Q: What is the target, and where does the binder sit on it? These are the starting sequences.

Target: MTKKILDVEMIAMTLIGYAGETKSLAYQAMSVAKEGKFDEAEELMKQATEEMLKAHELQTDLIVREAGGEKLDVGLIMVHSQDHLMTAILFKELAKEFIDIYKRLAQK

Starting binder: SIGKKIIKDIIQDLIISIEYLKKKEKELKEEVKKGKEESKEELEMVEKLIKLMKKILIRVIKRNKKLLQ

Modelled complex:
């Protein structure tokens, strides 16, 4: 009847995975945009957003659980996962800006 | 290049995470073998996470094959 809730450590590992995928996709999007392949870059950025949303959803679940009174056992691996999540969010936004720059340069 | 360092760091973290989950999988398999029924659901979740992390690792390596030579 009761479904086991993912423990904090498993959530941290999953966050590392989704954040890593987000960064890798955003990096590739910038790389193909630099070559002028803007349709391909937009598809890769869409995929990066989808992976980032999966990470964000897990983070939101943690916030809801803590707000509901659960005492979360936060260790160094969870702190490390937050570093990856924050850097992935920033990196994806910077990639979006660089792609826009490449588009503008190509339209000279 | 900064891009190569970023991708290598991602790969290193994925590998370390997979190794940690495999150790946990081995421990849970022994618990299930000893009749600890509550470990069956946790084992299933760990096995799903290992599969997910391996899929991500393969995608990252494949996507960046030229960069990583």

A: The target is subunit IIA of a lactose/cellobiose-specific PTS transporter. The site is a mostly helical surface with an adjoining loop, and the 69-residue minibinder lays two helices against it. Target residues D7, E9, M10 and M13 make one end acidic and greasy. Its G17 and G20 lie in the middle beside E21, and its S24, Y27 and F91 mark the other end.

Every structure and effect here is computed, not measured, and rests on how a prediction model rates the interface. Each trial is compared with the parent, the best design so far.

Q: What does K48E, in the binder's second helix, do to binding?

A: Nothing notable is predicted. Neither lysine nor glutamate keeps a steady contact with the target, which may be why reversing the charge matters little. Binder M45 picks up target K4, but the parent stays.

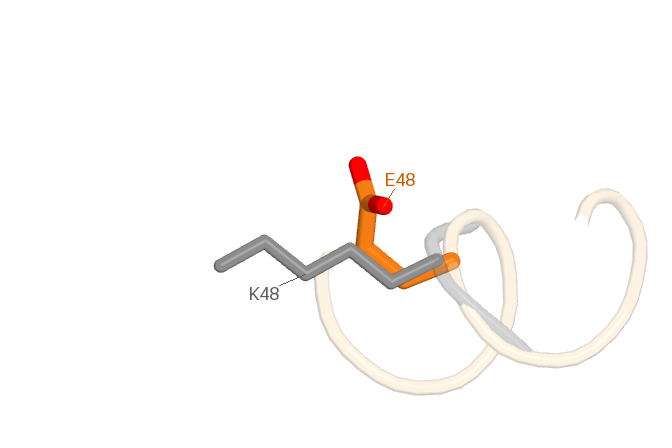
Close-up of K48E, with the old side chain gray and the new one orange; target residues, blue in close-ups, are too distant to be drawn here. Here and below, any dashes link polar atoms that lie close in one sampled model; only those that persist from model to model count as bonds in the text.

Q: How should S17A, in the first helix, affect complex formation?

A: It is predicted to leave it about the same. Serine only grazes target M13 and I16, while alanine rests against M13. That nonpolar contact brings no clear gain, and the substitution is not kept.

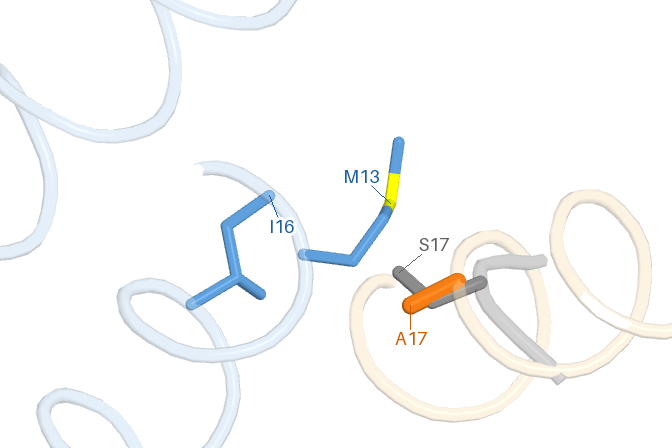
S17A with target M13 and I16.

Q: Do I6M and L14I, both in the first helix, damage the interface?

A: No, predicted binding improves greatly, and this becomes the parent. Binder I6 leans on target F91, whereas M6 also reaches K23 and Y27. Position 14 trades a faint touch on target G17 for one on I16, and binder K24 gains target M10. Flexible methionine plausibly fits the aromatic patch better, though neither substitution is tested alone.

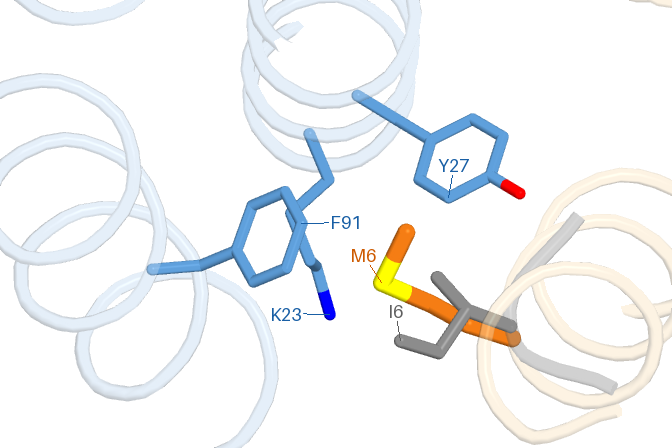
I6M with target K23, Y27 and F91.

Q: With S17A, K24R and E27R in its first helix, would the binder hold on more firmly?

A: Yes, more firmly in the prediction, and all three are carried forward. Binder R24 keeps lysine's contact with target M10 and adds salt bridges to D7 and E9. Position 17 stays against target M13, position 27 has no steady partner either way, and binder E42 loses target M10. Arginine's broad charged group looks suited to this acidic end, but the gain belongs to the set.

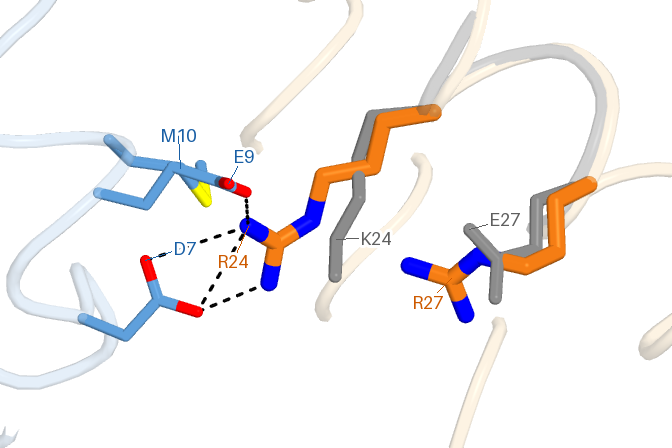
K24R and E27R with target D7, E9 and M10.

Q: What does M53L, in the second helix, do to binding?

A: It strengthens predicted binding and joins the parent. Methionine lies against target G17, while leucine only brushes G17 and M13. Binder M6 regains target K23, a contact that comes and goes between models. Leucine's strong preference for helices may help, but the contacts don't clearly explain the gain.

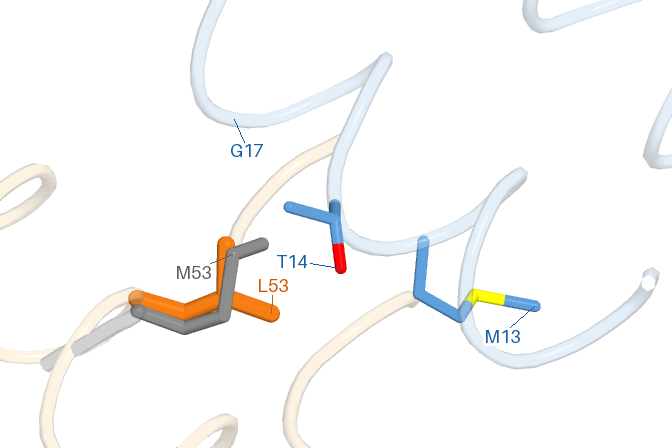
M53L with target M13, T14 and G17.

Q: What is the forecast for complex formation with E41N and L53V, both in the second helix?

A: It is predicted to be disfavoured, so the parent stands. Position 41 has no stable contact before or after. V53 keeps leucine's light touch on target M13 but not G17, and binder M6 loses target K23. Valine is shorter and less suited to helices, a possible cause that this pair cannot isolate.

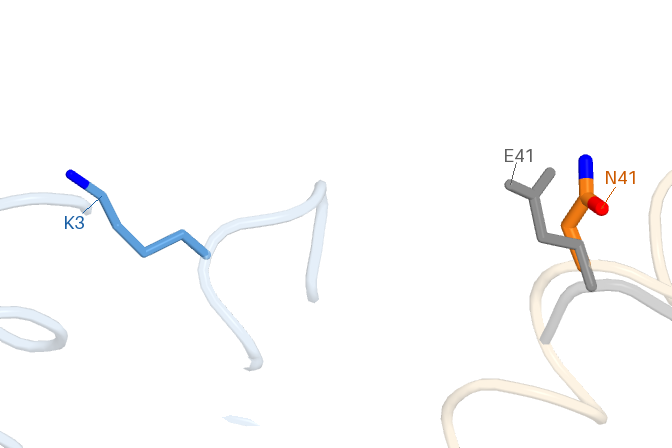
E41N with target K3.

Q: Does L21F, in the first helix, harm the interface?

A: Yes, modelled binding suffers, and leucine stays. Leucine sits against target M13, and phenylalanine adds M10. Binder D13 also gains target I16, but binder L49 loses target M10 and binder M6 loses target K23. The ring may be taking room that a neighbour already uses well.

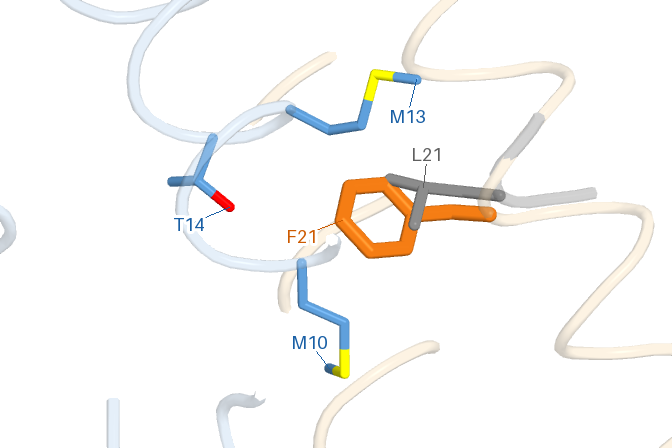
L21F with target M10, M13 and T14.

Q: Had the parent carried M6F, D13N and L53S, would its grip be firmer?

A: No, it is predicted to be far weaker, and the set is dropped. Binder F6 meets target K23, Y27 and F91, just as methionine does. In the first helix, N13 merely rests on target H84, where aspartate hydrogen-bonds to H80 and H84. S53 loses leucine's faint contacts, while binder Y20 gains target I77. The lost histidine bonds are a plausible cost, but any of the substitutions could contribute.

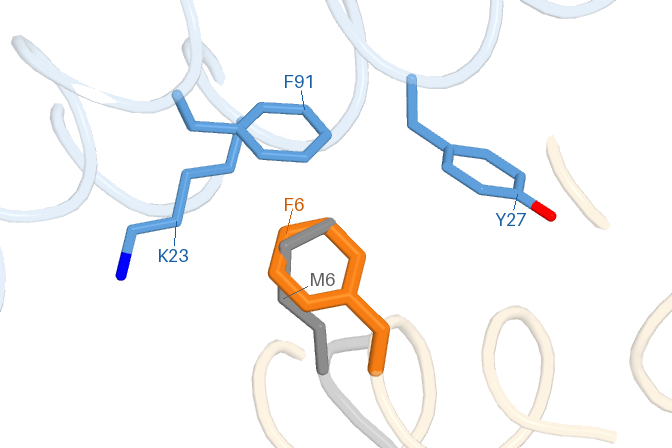
M6F with target K23, Y27 and F91.

Q: What happens to binding with R59L, in the second helix?

A: It is predicted to weaken, so arginine remains. Binder R59 forms a salt bridge with target E21, which leucine scarcely reaches. Losing that charge pairing is the likely reason.

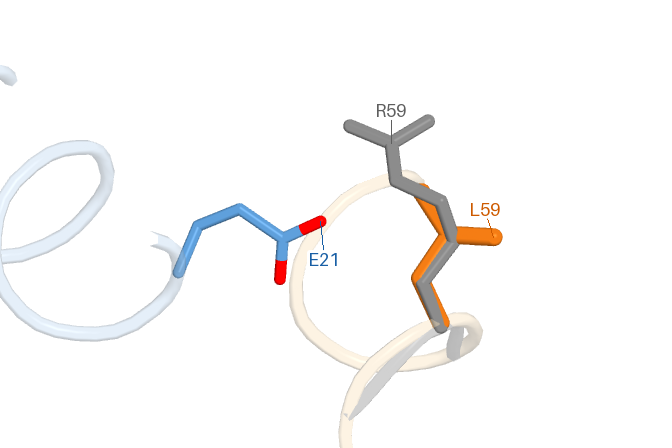
R59L with target E21.

Q: What would you predict for complex formation with L49I, also in the second helix?

A: It is predicted to be favoured, and I49 enters the parent. Both side chains nestle against target M10, and binder Y20 gains target I77. Isoleucine's different branching may seat the helices better, though the contacts at position 49 don't explain the difference.

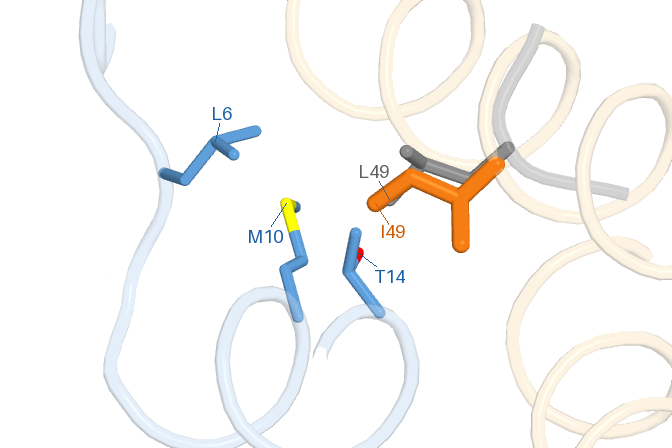
L49I with target L6, M10 and T14.

Q: Can you tell me whether D13R, L21F and N64Y together damage the interface?

A: Yes, predicted binding suffers badly, and none is kept. In the parent, D13 hydrogen-bonds to target H84, L21 contacts target M13, and second-helix N64 hydrogen-bonds to target S24. The variant cannot be placed reliably, so its contacts are unknown. All three side chains grow and one reverses charge, but only L21F has been unfavourable on its own.

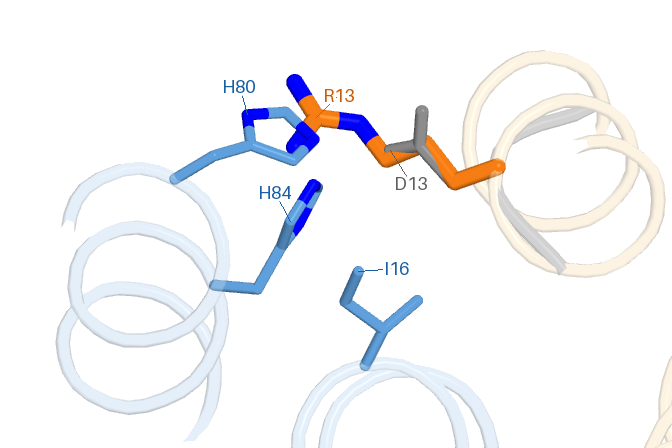
D13R, with the variant laid onto the parent's pose, beside target I16, H80 and H84.

Q: Would the binder hold on more firmly with R24Y?

A: No, far less firmly by prediction, so R24 stays. Arginine pairs with target D7 and E9 and lies against M10, whereas tyrosine only skims D7. Binder Y20 also loses its packing against target E9, although binder V46 gains target M10. This suggests that the acidic end needs a positive partner, which a neutral ring cannot supply.

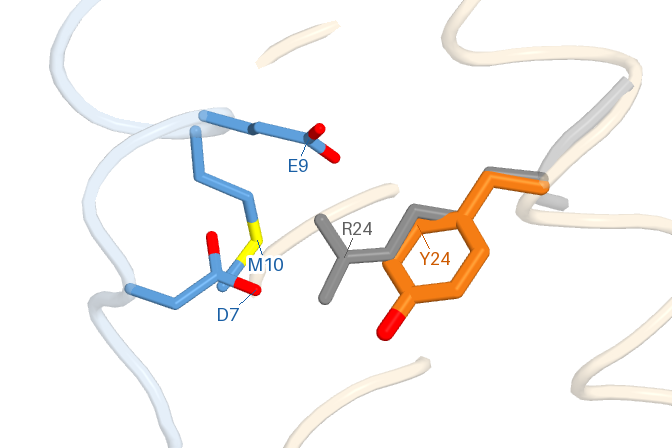
R24Y with target D7, E9 and M10.

Q: What does I14S do to binding?

A: It weakens computed binding, and the parent is unchanged. Isoleucine lightly touches target I16 and G17, while serine has no lasting contact. Binder L53 gains target M13, and binder Y20 loses target I77. A hydrophobic residue here may support the binder's own core despite making little contact with the target.

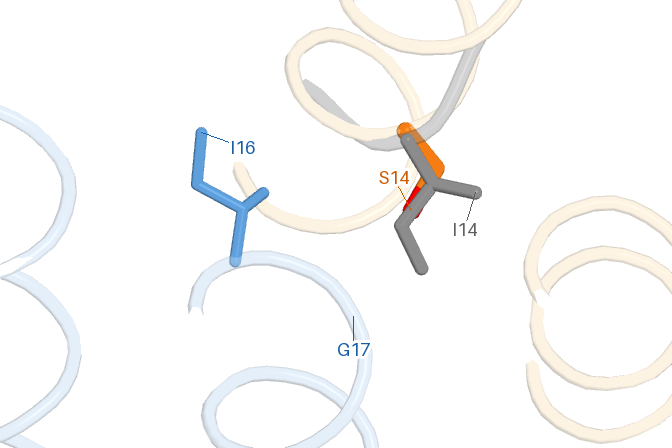
I14S with target I16 and G17.

Q: How is complex formation expected to respond to I56Q, in the second helix?

A: It is predicted to be essentially unaffected. Glutamine covers target G17 and E21 as isoleucine does, and binder A17 gains target I16. The position seems to tolerate a polar side chain, but the parent keeps I56.

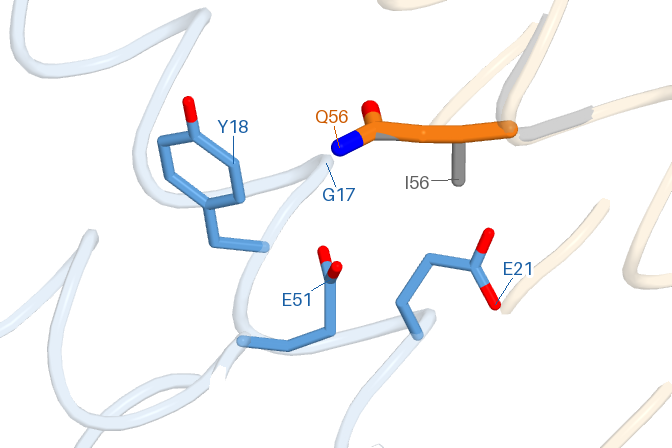
I56Q with target G17, Y18, E21 and E51.

Q: Does combining Y20R, L53Y and R63F hurt the interface?

A: Yes, binding is expected to suffer greatly, so the parent stands. Its first-helix Y20 hydrogen-bonds to target E9 and contacts M13 and I77, and its L53 sits close to target M13 and G17. Its second-helix R63 forms a salt bridge with target E21, hydrogen-bonds to S24 and Q28, and lies against L25. The variant has no trustworthy modelled position. Lost polar bonds and crowding are both possible, and their shares cannot be separated.

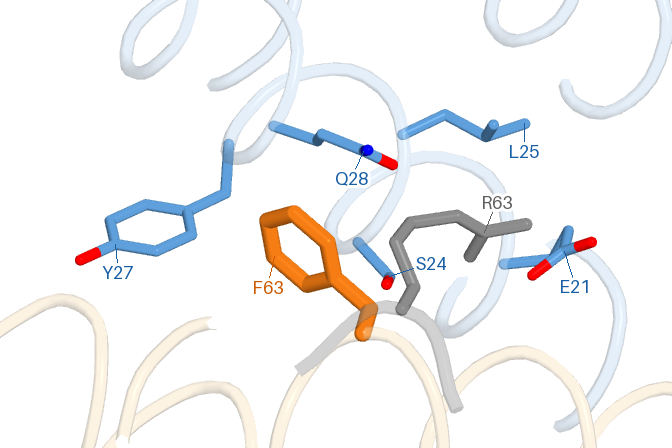
R63F, with the variant laid onto the parent's pose, beside target E21, S24, L25, Y27 and Q28.

Q: Had it carried M6V, R24M and I49V, would the binder hold more tightly?

A: No, the predicted hold is much looser, and the set is discarded. V6 loses methionine's contacts with target K23, Y27 and F91. M24 touches target L6 and E9 without arginine's salt bridges. V49 only grazes target M10 and T14, where isoleucine sits against M10. Binder V46 takes up target M10, while binder E42 leaves both it and the like-charged target D7. Shorter reach and lost charge may both contribute.

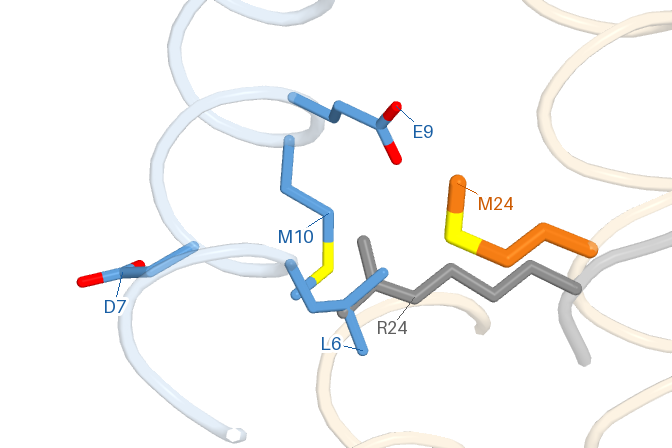
R24M with target L6, D7, E9 and M10.

Q: What does G3V, near the start of the first helix, do to binding?

A: It is predicted to weaken it, so glycine stays. Valine settles against target Y27, which glycine hardly meets. However, binder M6 loses target Y27, and binder I7 loses target S24 and Y27. The added bulk appears to displace more useful contacts.

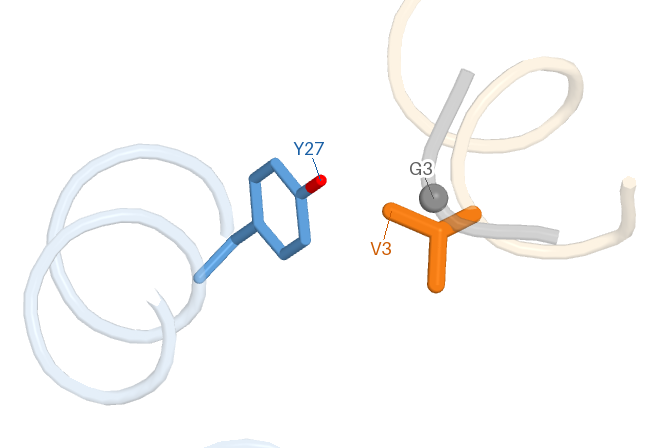
G3V with target Y27.

Q: What is the outlook for complex formation with M6Y?

A: It is predicted to be disfavoured, and methionine is retained. Tyrosine keeps target K23 and F91 but loses Y27, and binder I7 loses target S24. Phenylalanine reached target Y27 in an earlier combination, so a ring alone need not break that contact. Tyrosine's hydroxyl may make the fit awkward.

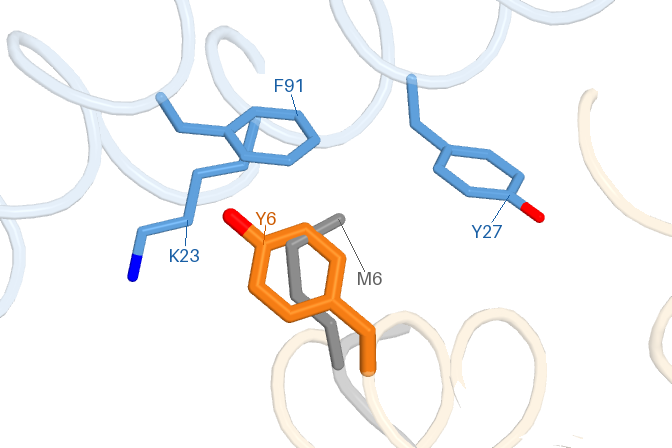
M6Y with target K23, Y27 and F91.

Q: Does E41D damage the interface?

A: No, modelled binding holds, and the parent stays as it is. Glutamate brushes target K4, while aspartate brushes target K3. Keeping the charge at this peripheral position probably changes little.

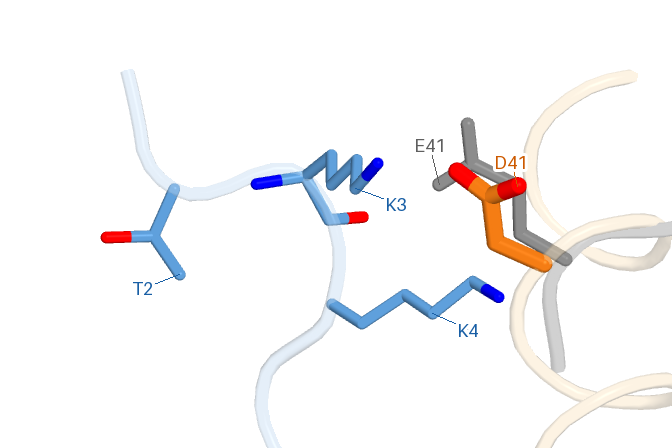
E41D with target T2, K3 and K4.

Q: Which design comes out best overall?

A: The parent produced by the L49I trial, which carries I6M, L14I, S17A, K24R, E27R, L49I and M53L. It is predicted to bind far better than the start, and its interface is modelled with confidence.

Final binder: SIGKKMIKDIIQDIIIAIEYLKKREKRLKEEVKKGKEESKEELEMVEKIIKLLKKILIRVIKRNKKLLQ

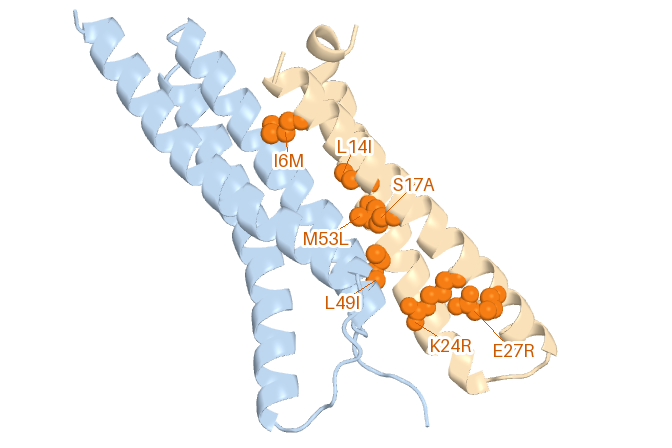
The whole final complex, with the target pale blue, the binder pale orange and the side chains that differ from the start shown as orange spheres.

Q: So what does this target want from a binder?

A: The predictions favour arginine opposite its acidic residues: binder R24 at target D7 and E9, and binder R59 at target E21. Replacing either alone weakens computed binding. They also favour well-fitted aliphatic side chains, with binder M6 at target K23, Y27 and F91, binder L21 at target M13, and binder I49 at target M10. Binder I14 and L53 are preferred too, despite their light contacts.

The best model also keeps hydrogen bonds from binder D13 to target H84, binder Y20 to target E9, and binder R63 and N64 to target S24, with R63 also pairing with target E21. These look worth preserving, though they are changed only in combinations. Binder positions 17, 41, 48 and 56 tolerate the single substitutions tried.

The predictions discourage neutral replacements for those salt-bridging arginines, serine at binder position 14, tyrosine at 6, and extra bulk at 3 or 21, where a new contact comes with the loss of neighbouring ones.